Our starting design is a 123-residue nanobody modelled against a type 11 methyltransferase, possibly just one domain of it. It sits on a largely helical surface, touching it with all three CDR loops and part of its framework. None of these binders has been made or tested, so structures and binding effects alike are predictions.

The target: MVVEVFKTNVHKEADKNYVIAVIQSQFPHYKVNFDLEDCDKILRVEGVELEAKNIIDYVNCLGYLCIALE

The starting nanobody: QVQLVETGGGLVQAGGSLRLSCVASGGTFRILPPGWFRQAPGKERDFVAGIVLSSGSTYYQDSVKGRFTISRDNAKNTVYLQMNSLKPEDTAVYYCKAVLLTSPSDVDFGSVWGRGTLVTVSS

Numbering runs sequentially along each chain, not by an antibody scheme. The binder's Phe47 and Tyr59 lie against target Tyr18, its Leu32 and Val99 meet target Tyr58, and its Phe109 covers target Gln26, Phe27, Asp57 and Tyr58. Mutations are always in the binder, and the residues they contact are the target's.

We begin with Gly50→Leu, at a CDR2 glycine that grazes Tyr18. As far as predicted binding goes, it is strongly detrimental. No reliable pose emerges, perhaps because there is little room for a side chain beside that ring.

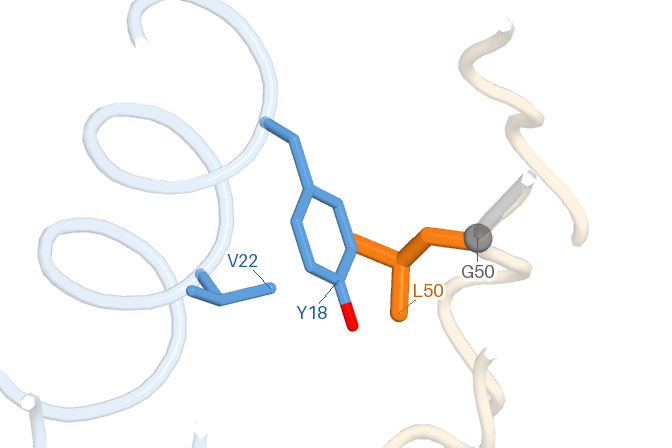
Gly50→Leu is overlaid on the earlier pose near Tyr18 and Val22, with the old residue gray, the new one orange and the target blue. Each close-up shows one of several predicted models, with close polar atoms joined by dashes; the description keeps to bonds found in a majority of the models.

Phe109→Tyr adds a hydroxyl to the CDR3 ring covering Gln26, Phe27, Asp57 and Tyr58. This mutant behaves in the model as a compromised binder. Tyrosine keeps Asp57 and reaches Cys61 but leaves the other three, and hydrogen bonds to Ser25 and Gln26 vanish despite some new contacts elsewhere. A polar tip probably suits this patch poorly.

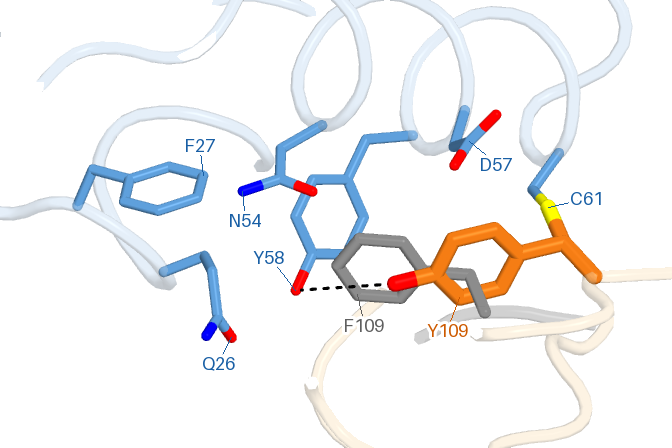
Phe109→Tyr is shown with Gln26, Phe27, Asp57, Tyr58 and Cys61.

Gly35→Trp + Val52→Asn changes a CDR1 glycine brushing Tyr18 and a CDR2 valine resting on Ala21. We examine predicted binding, and the result is a large loss relative to the running best. The model cannot place the binder with confidence. Tryptophan's bulk or asparagine's polarity could be responsible.

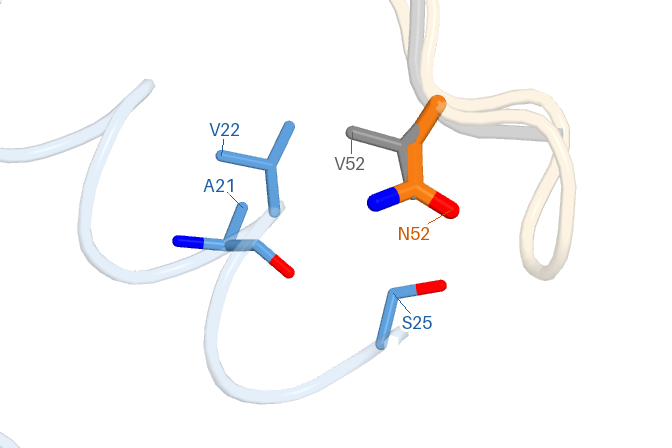
Val52→Asn is overlaid on the earlier pose beside Ala21, Val22 and Ser25.

Val52→Ala + Ser111→Thr trims that valine on Ala21 and branches a CDR3 serine lying against Cys61. Our model estimates that the pair greatly diminishes binding. There is no trustworthy pose, though alanine may be too short to reach the helix.

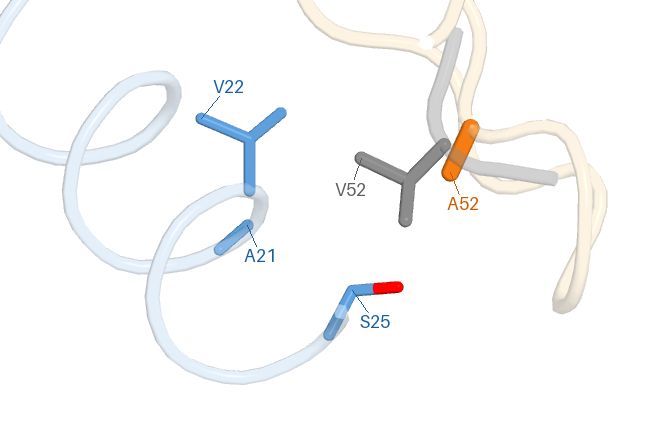
Val52→Ala is overlaid on the earlier pose beside Ala21, Val22 and Ser25.

Gly50→Asp + Val52→Ile + Gly110→Asn alters the valine on Ala21 and two glycines that skim Tyr18 and Cys61, respectively. For predicted binding, the combination is severely detrimental. No dependable pose results. Burying a charge beside Tyr18 could be costly, but the three effects cannot be separated.

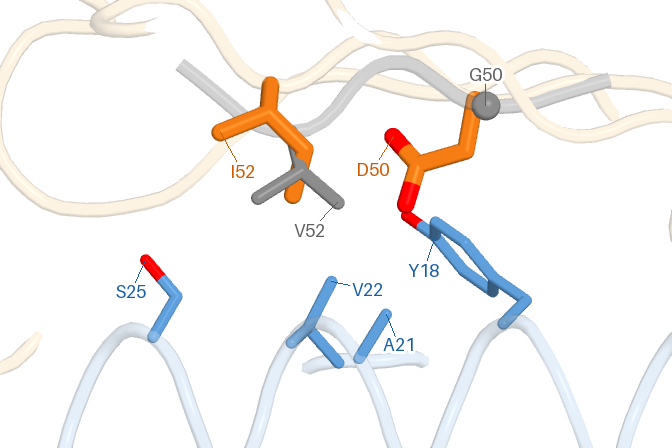
Val52→Ile and Gly50→Asp are overlaid on the earlier pose near Tyr18, Ala21, Val22 and Ser25.

Gly50→Pro returns to the glycine by Tyr18, on its own. The mutant is predicted to be a badly compromised binder. Its placement is uncertain, suggesting that this position needs glycine's smallness or backbone freedom.

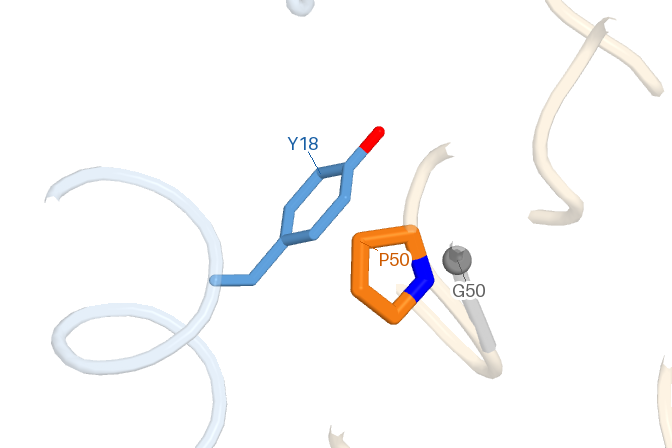
Gly50→Pro is overlaid on the earlier pose next to Tyr18.

Leu100→Glu replaces a CDR3 residue with no lasting target contact. The computed result is a gain over the running best, and we carry it forward. Glutamate makes no lasting contact either, but binder Val107 now meets Phe27. The effect may be indirect, through loop shape; the contacts do not settle it.

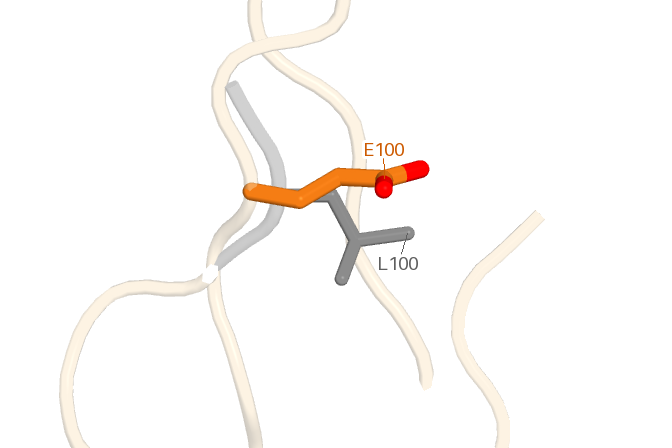
Leu100→Glu is shown, with no target residue close enough to draw.

Pro33→Val + Gly110→Ala changes a CDR1 proline without a steady contact and the CDR3 glycine skimming Cys61. Our model estimates that this boosts binding, so both mutations stay. Val33 nestles against Tyr18, Val22 and Leu62, while Ala110 still only skims Cys61. Binder Val52 leaves Ala21, and Ser54 loses its hydrogen bond to Ser25. The new hydrophobic packing plausibly outweighs those losses, though neither mutation is tried alone.

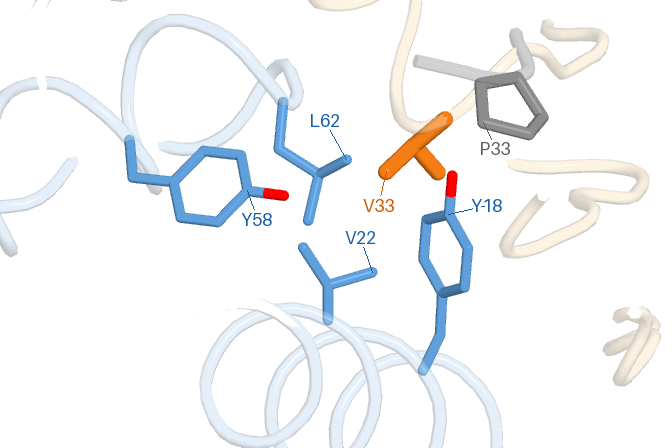
Pro33→Val is shown among Tyr18, Val22, Tyr58 and Leu62.

In Val52→Ala + Leu101→Ser + Ser111→Leu, the valine now just brushes Val22 and Ser25, the CDR3 leucine brushes Gln26, and the serine rests on Cys61. As far as modelled binding goes, this is highly detrimental. No convincing pose appears. Shrinking two hydrophobic residues or crowding Cys61 might explain it.

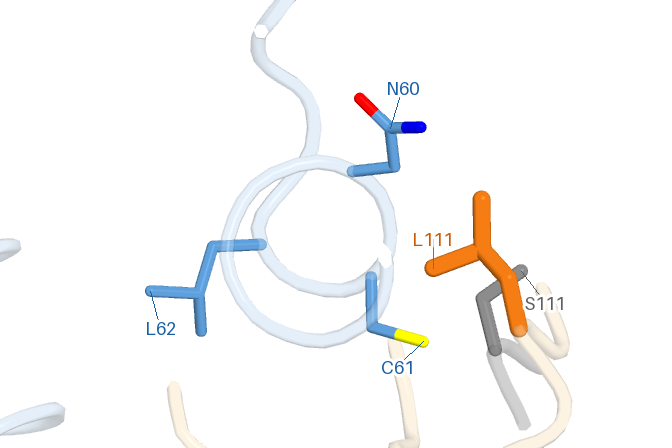
Ser111→Leu is overlaid on the earlier pose beside Asn60, Cys61 and Leu62.

Ser54→Gln + Phe109→Trp enlarges a CDR2 serine grazing Ser25 and the ring that now spans Gln26, Phe27, Asp57, Tyr58 and Cys61. The mutant behaves computationally as a much poorer binder. Gln54 still grazes Ser25, but Trp109 keeps only Tyr58 and Cys61. Binder Leu32, Asp106 and Val107 also lose contacts, as though the larger ring displaces its neighbours.

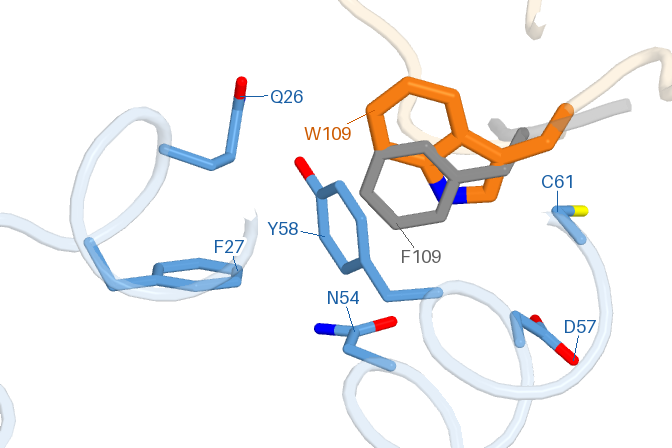
Phe109→Trp is shown with Gln26, Phe27, Asp57, Tyr58 and Cys61.

Val33→Phe + Val107→Ile enlarges two valines, one against Tyr18, Val22 and Leu62, the other against Phe27 and Asn54. The predicted result is a heavy loss relative to the running best. Phe33 makes a backbone hydrogen bond to Tyr18 and touches Val22, Gln26 and Tyr58, but Ile107 disengages. Binder Leu32 and Val99 both leave Tyr58, and Val99 leaves Leu62, so the added bulk seems to disrupt existing packing.

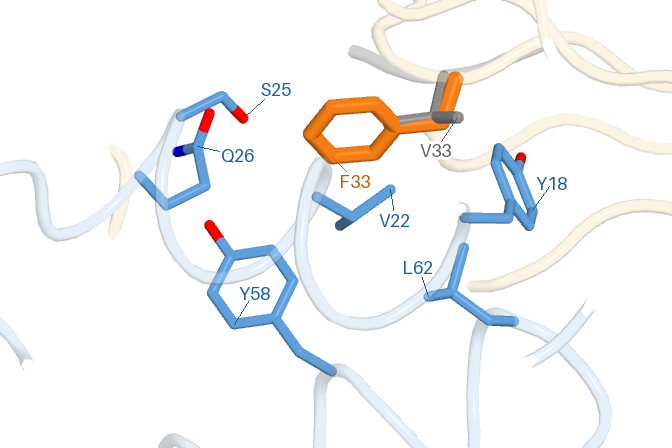
Val33→Phe is shown among Tyr18, Val22, Gln26, Tyr58 and Leu62.

Val33→Ile adds a single carbon to the valine between Tyr18, Val22 and Leu62. Our model estimates that it sharply diminishes binding. Isoleucine holds the first two but loses Leu62, and binder Phe109 leaves Phe27. The fit here appears very sensitive to size.

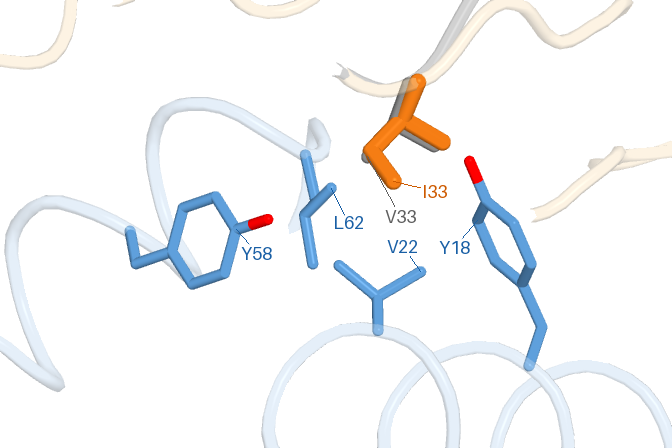
Val33→Ile is shown among Tyr18, Val22, Tyr58 and Leu62.

Gly50→Asp + Leu101→Tyr + Asp106→Leu changes the glycine by Tyr18, the leucine brushing Gln26, and a CDR3 aspartate with a backbone hydrogen bond to Gln26. For computed binding, this is very detrimental. The binder finds no reliable position, as with every replacement of Gly50, although the other mutations may contribute.

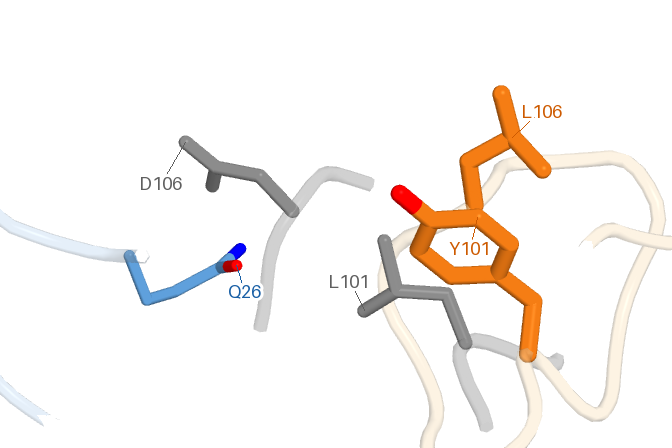
Leu101→Tyr and Asp106→Leu are overlaid on the earlier pose near Gln26.

Pro34→Val + Ser54→Met + Val99→Thr alters a CDR1 proline with no steady contact, the serine near Ser25, and a CDR3 valine against Tyr58, Cys61 and Leu62. The model sees a severely compromised binder. It offers no credible pose; one suspect is threonine's hydroxyl in a hydrophobic patch.

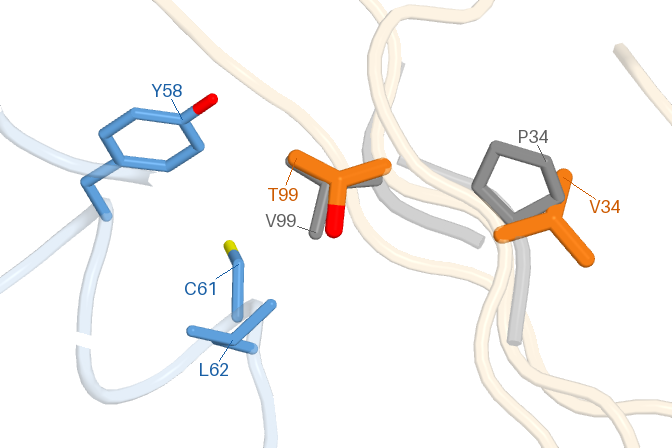
Val99→Thr and Pro34→Val are overlaid on the earlier pose near Tyr58, Cys61 and Leu62.

Ser111→Pro changes only the serine against Cys61. The predicted result is rough parity with the running best, which we retain. Proline makes the same contact, so the hydroxyl seems dispensable.

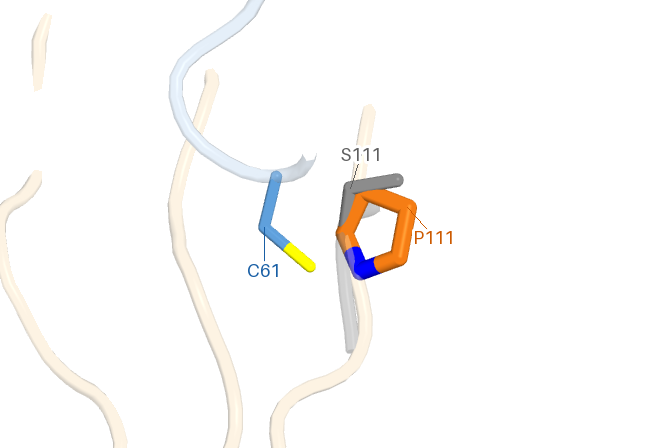
Ser111→Pro is shown beside Cys61.

Pro34→Thr + Val52→Ile + Ser111→Pro changes the proline without a steady contact, the valine brushing Val22 and Ser25, and the serine on Cys61. Our model estimates that the trio boosts binding, and it becomes the running best. Ile52 settles against Ala21, Val22 and Ser25, Thr34 grazes Tyr18, and Pro111 keeps Cys61, while binder Tyr59 lets go of Asn17. With Pro111 about neutral alone, isoleucine's longer reach is a plausible, unproven cause. Its earlier poor showing came with different companion mutations.

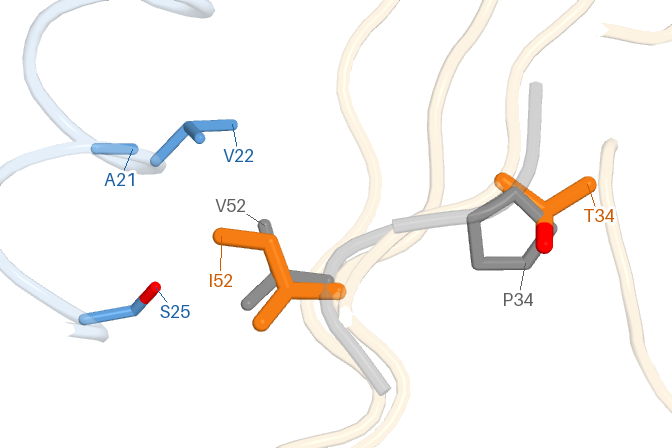
Val52→Ile and Pro34→Thr are shown with Ala21, Val22 and Ser25.

Leu32→Phe + Phe109→His changes the CDR1 leucine on Tyr58 and the ring spanning Gln26, Phe27, Asp57, Tyr58 and Cys61. As far as predicted binding goes, the pair is strongly detrimental. Phe32 reaches Val22, Gln26 and Tyr58, and contacts appear at Cys61 and Gly63, but His109 holds nothing steadily. Binder Asp106 and Val107 lose their contacts too. Histidine may be too polar to anchor this loop.

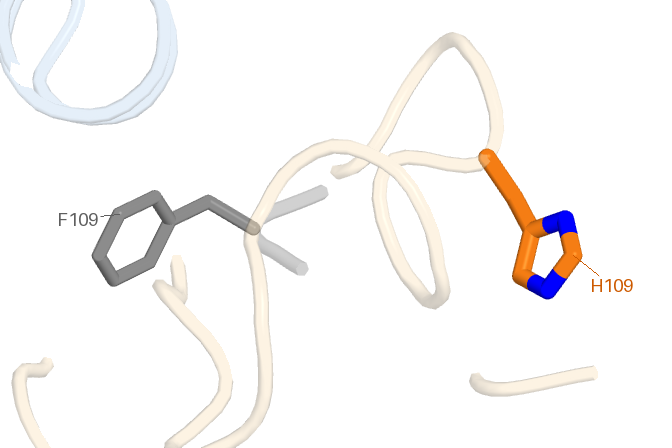
Phe109→His is shown with the old binder laid onto the new pose and no target residue close enough to draw.

Leu32→Gly + Val99→Asn + Val107→Tyr replaces the leucine on Tyr58, the valine against Tyr58, Cys61 and Leu62, and the valine against Phe27 and Asn54. This mutant is predicted to be a far weaker binder. No pose is dependable, probably because several hydrophobic contacts are disturbed at once.

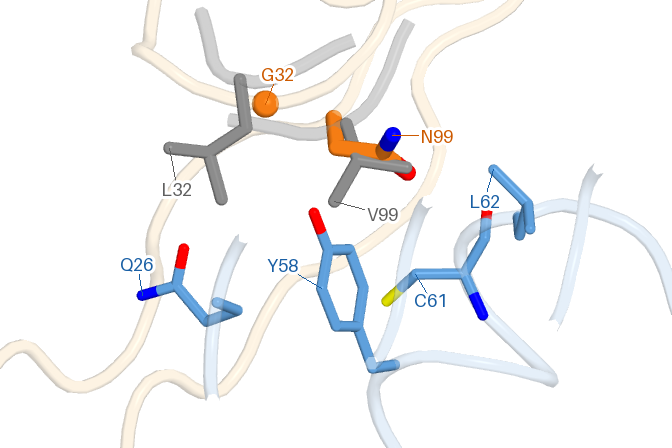
Val99→Asn and Leu32→Gly are overlaid on the earlier pose near Gln26, Tyr58, Cys61 and Leu62.

The best design overall therefore carries Pro33→Val + Pro34→Thr + Val52→Ile + Leu100→Glu + Gly110→Ala + Ser111→Pro. Its interface is confidently modelled, and its predicted binding is far better than at the start.

Its sequence: QVQLVETGGGLVQAGGSLRLSCVASGGTFRILVTGWFRQAPGKERDFVAGIILSSGSTYYQDSVKGRFTISRDNAKNTVYLQMNSLKPEDTAVYYCKAVELTSPSDVDFAPVWGRGTLVTVSS

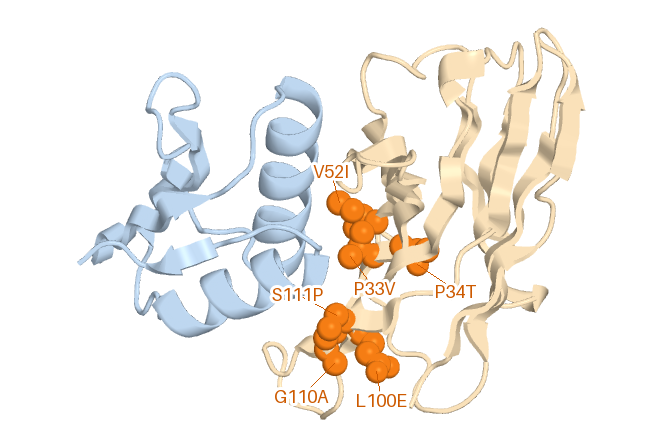
The final complex shows the target in pale blue, the binder in pale orange and the changed side chains as orange spheres.

So what does this target want? The predictions favor closely fitted hydrophobic side chains on its helices: binder Val33, Phe47 and Tyr59 against Tyr18, Ile52 along Ala21, Val22 and Ser25, Leu32 on Tyr58, and Val99 across Tyr58, Cys61 and Leu62. In CDR3 they favor a plain phenylalanine at 109, with Val107 beside it on target Phe27 and Asn54, and glutamate over leucine at the noncontacting position 100. Polar links complete the modelled interface, from binder Asp46 to Lys12, Gln61 to Asp15, Lys97 to the backbone of Cys61, and Asp106 to Gln26.

The predictions argue against replacing Gly50, going larger than valine at 33, or putting a bulkier or more polar ring at 109. More tentatively, since those mutations came in combinations, they also disfavor shrinking position 52 or making 52 or 99 polar.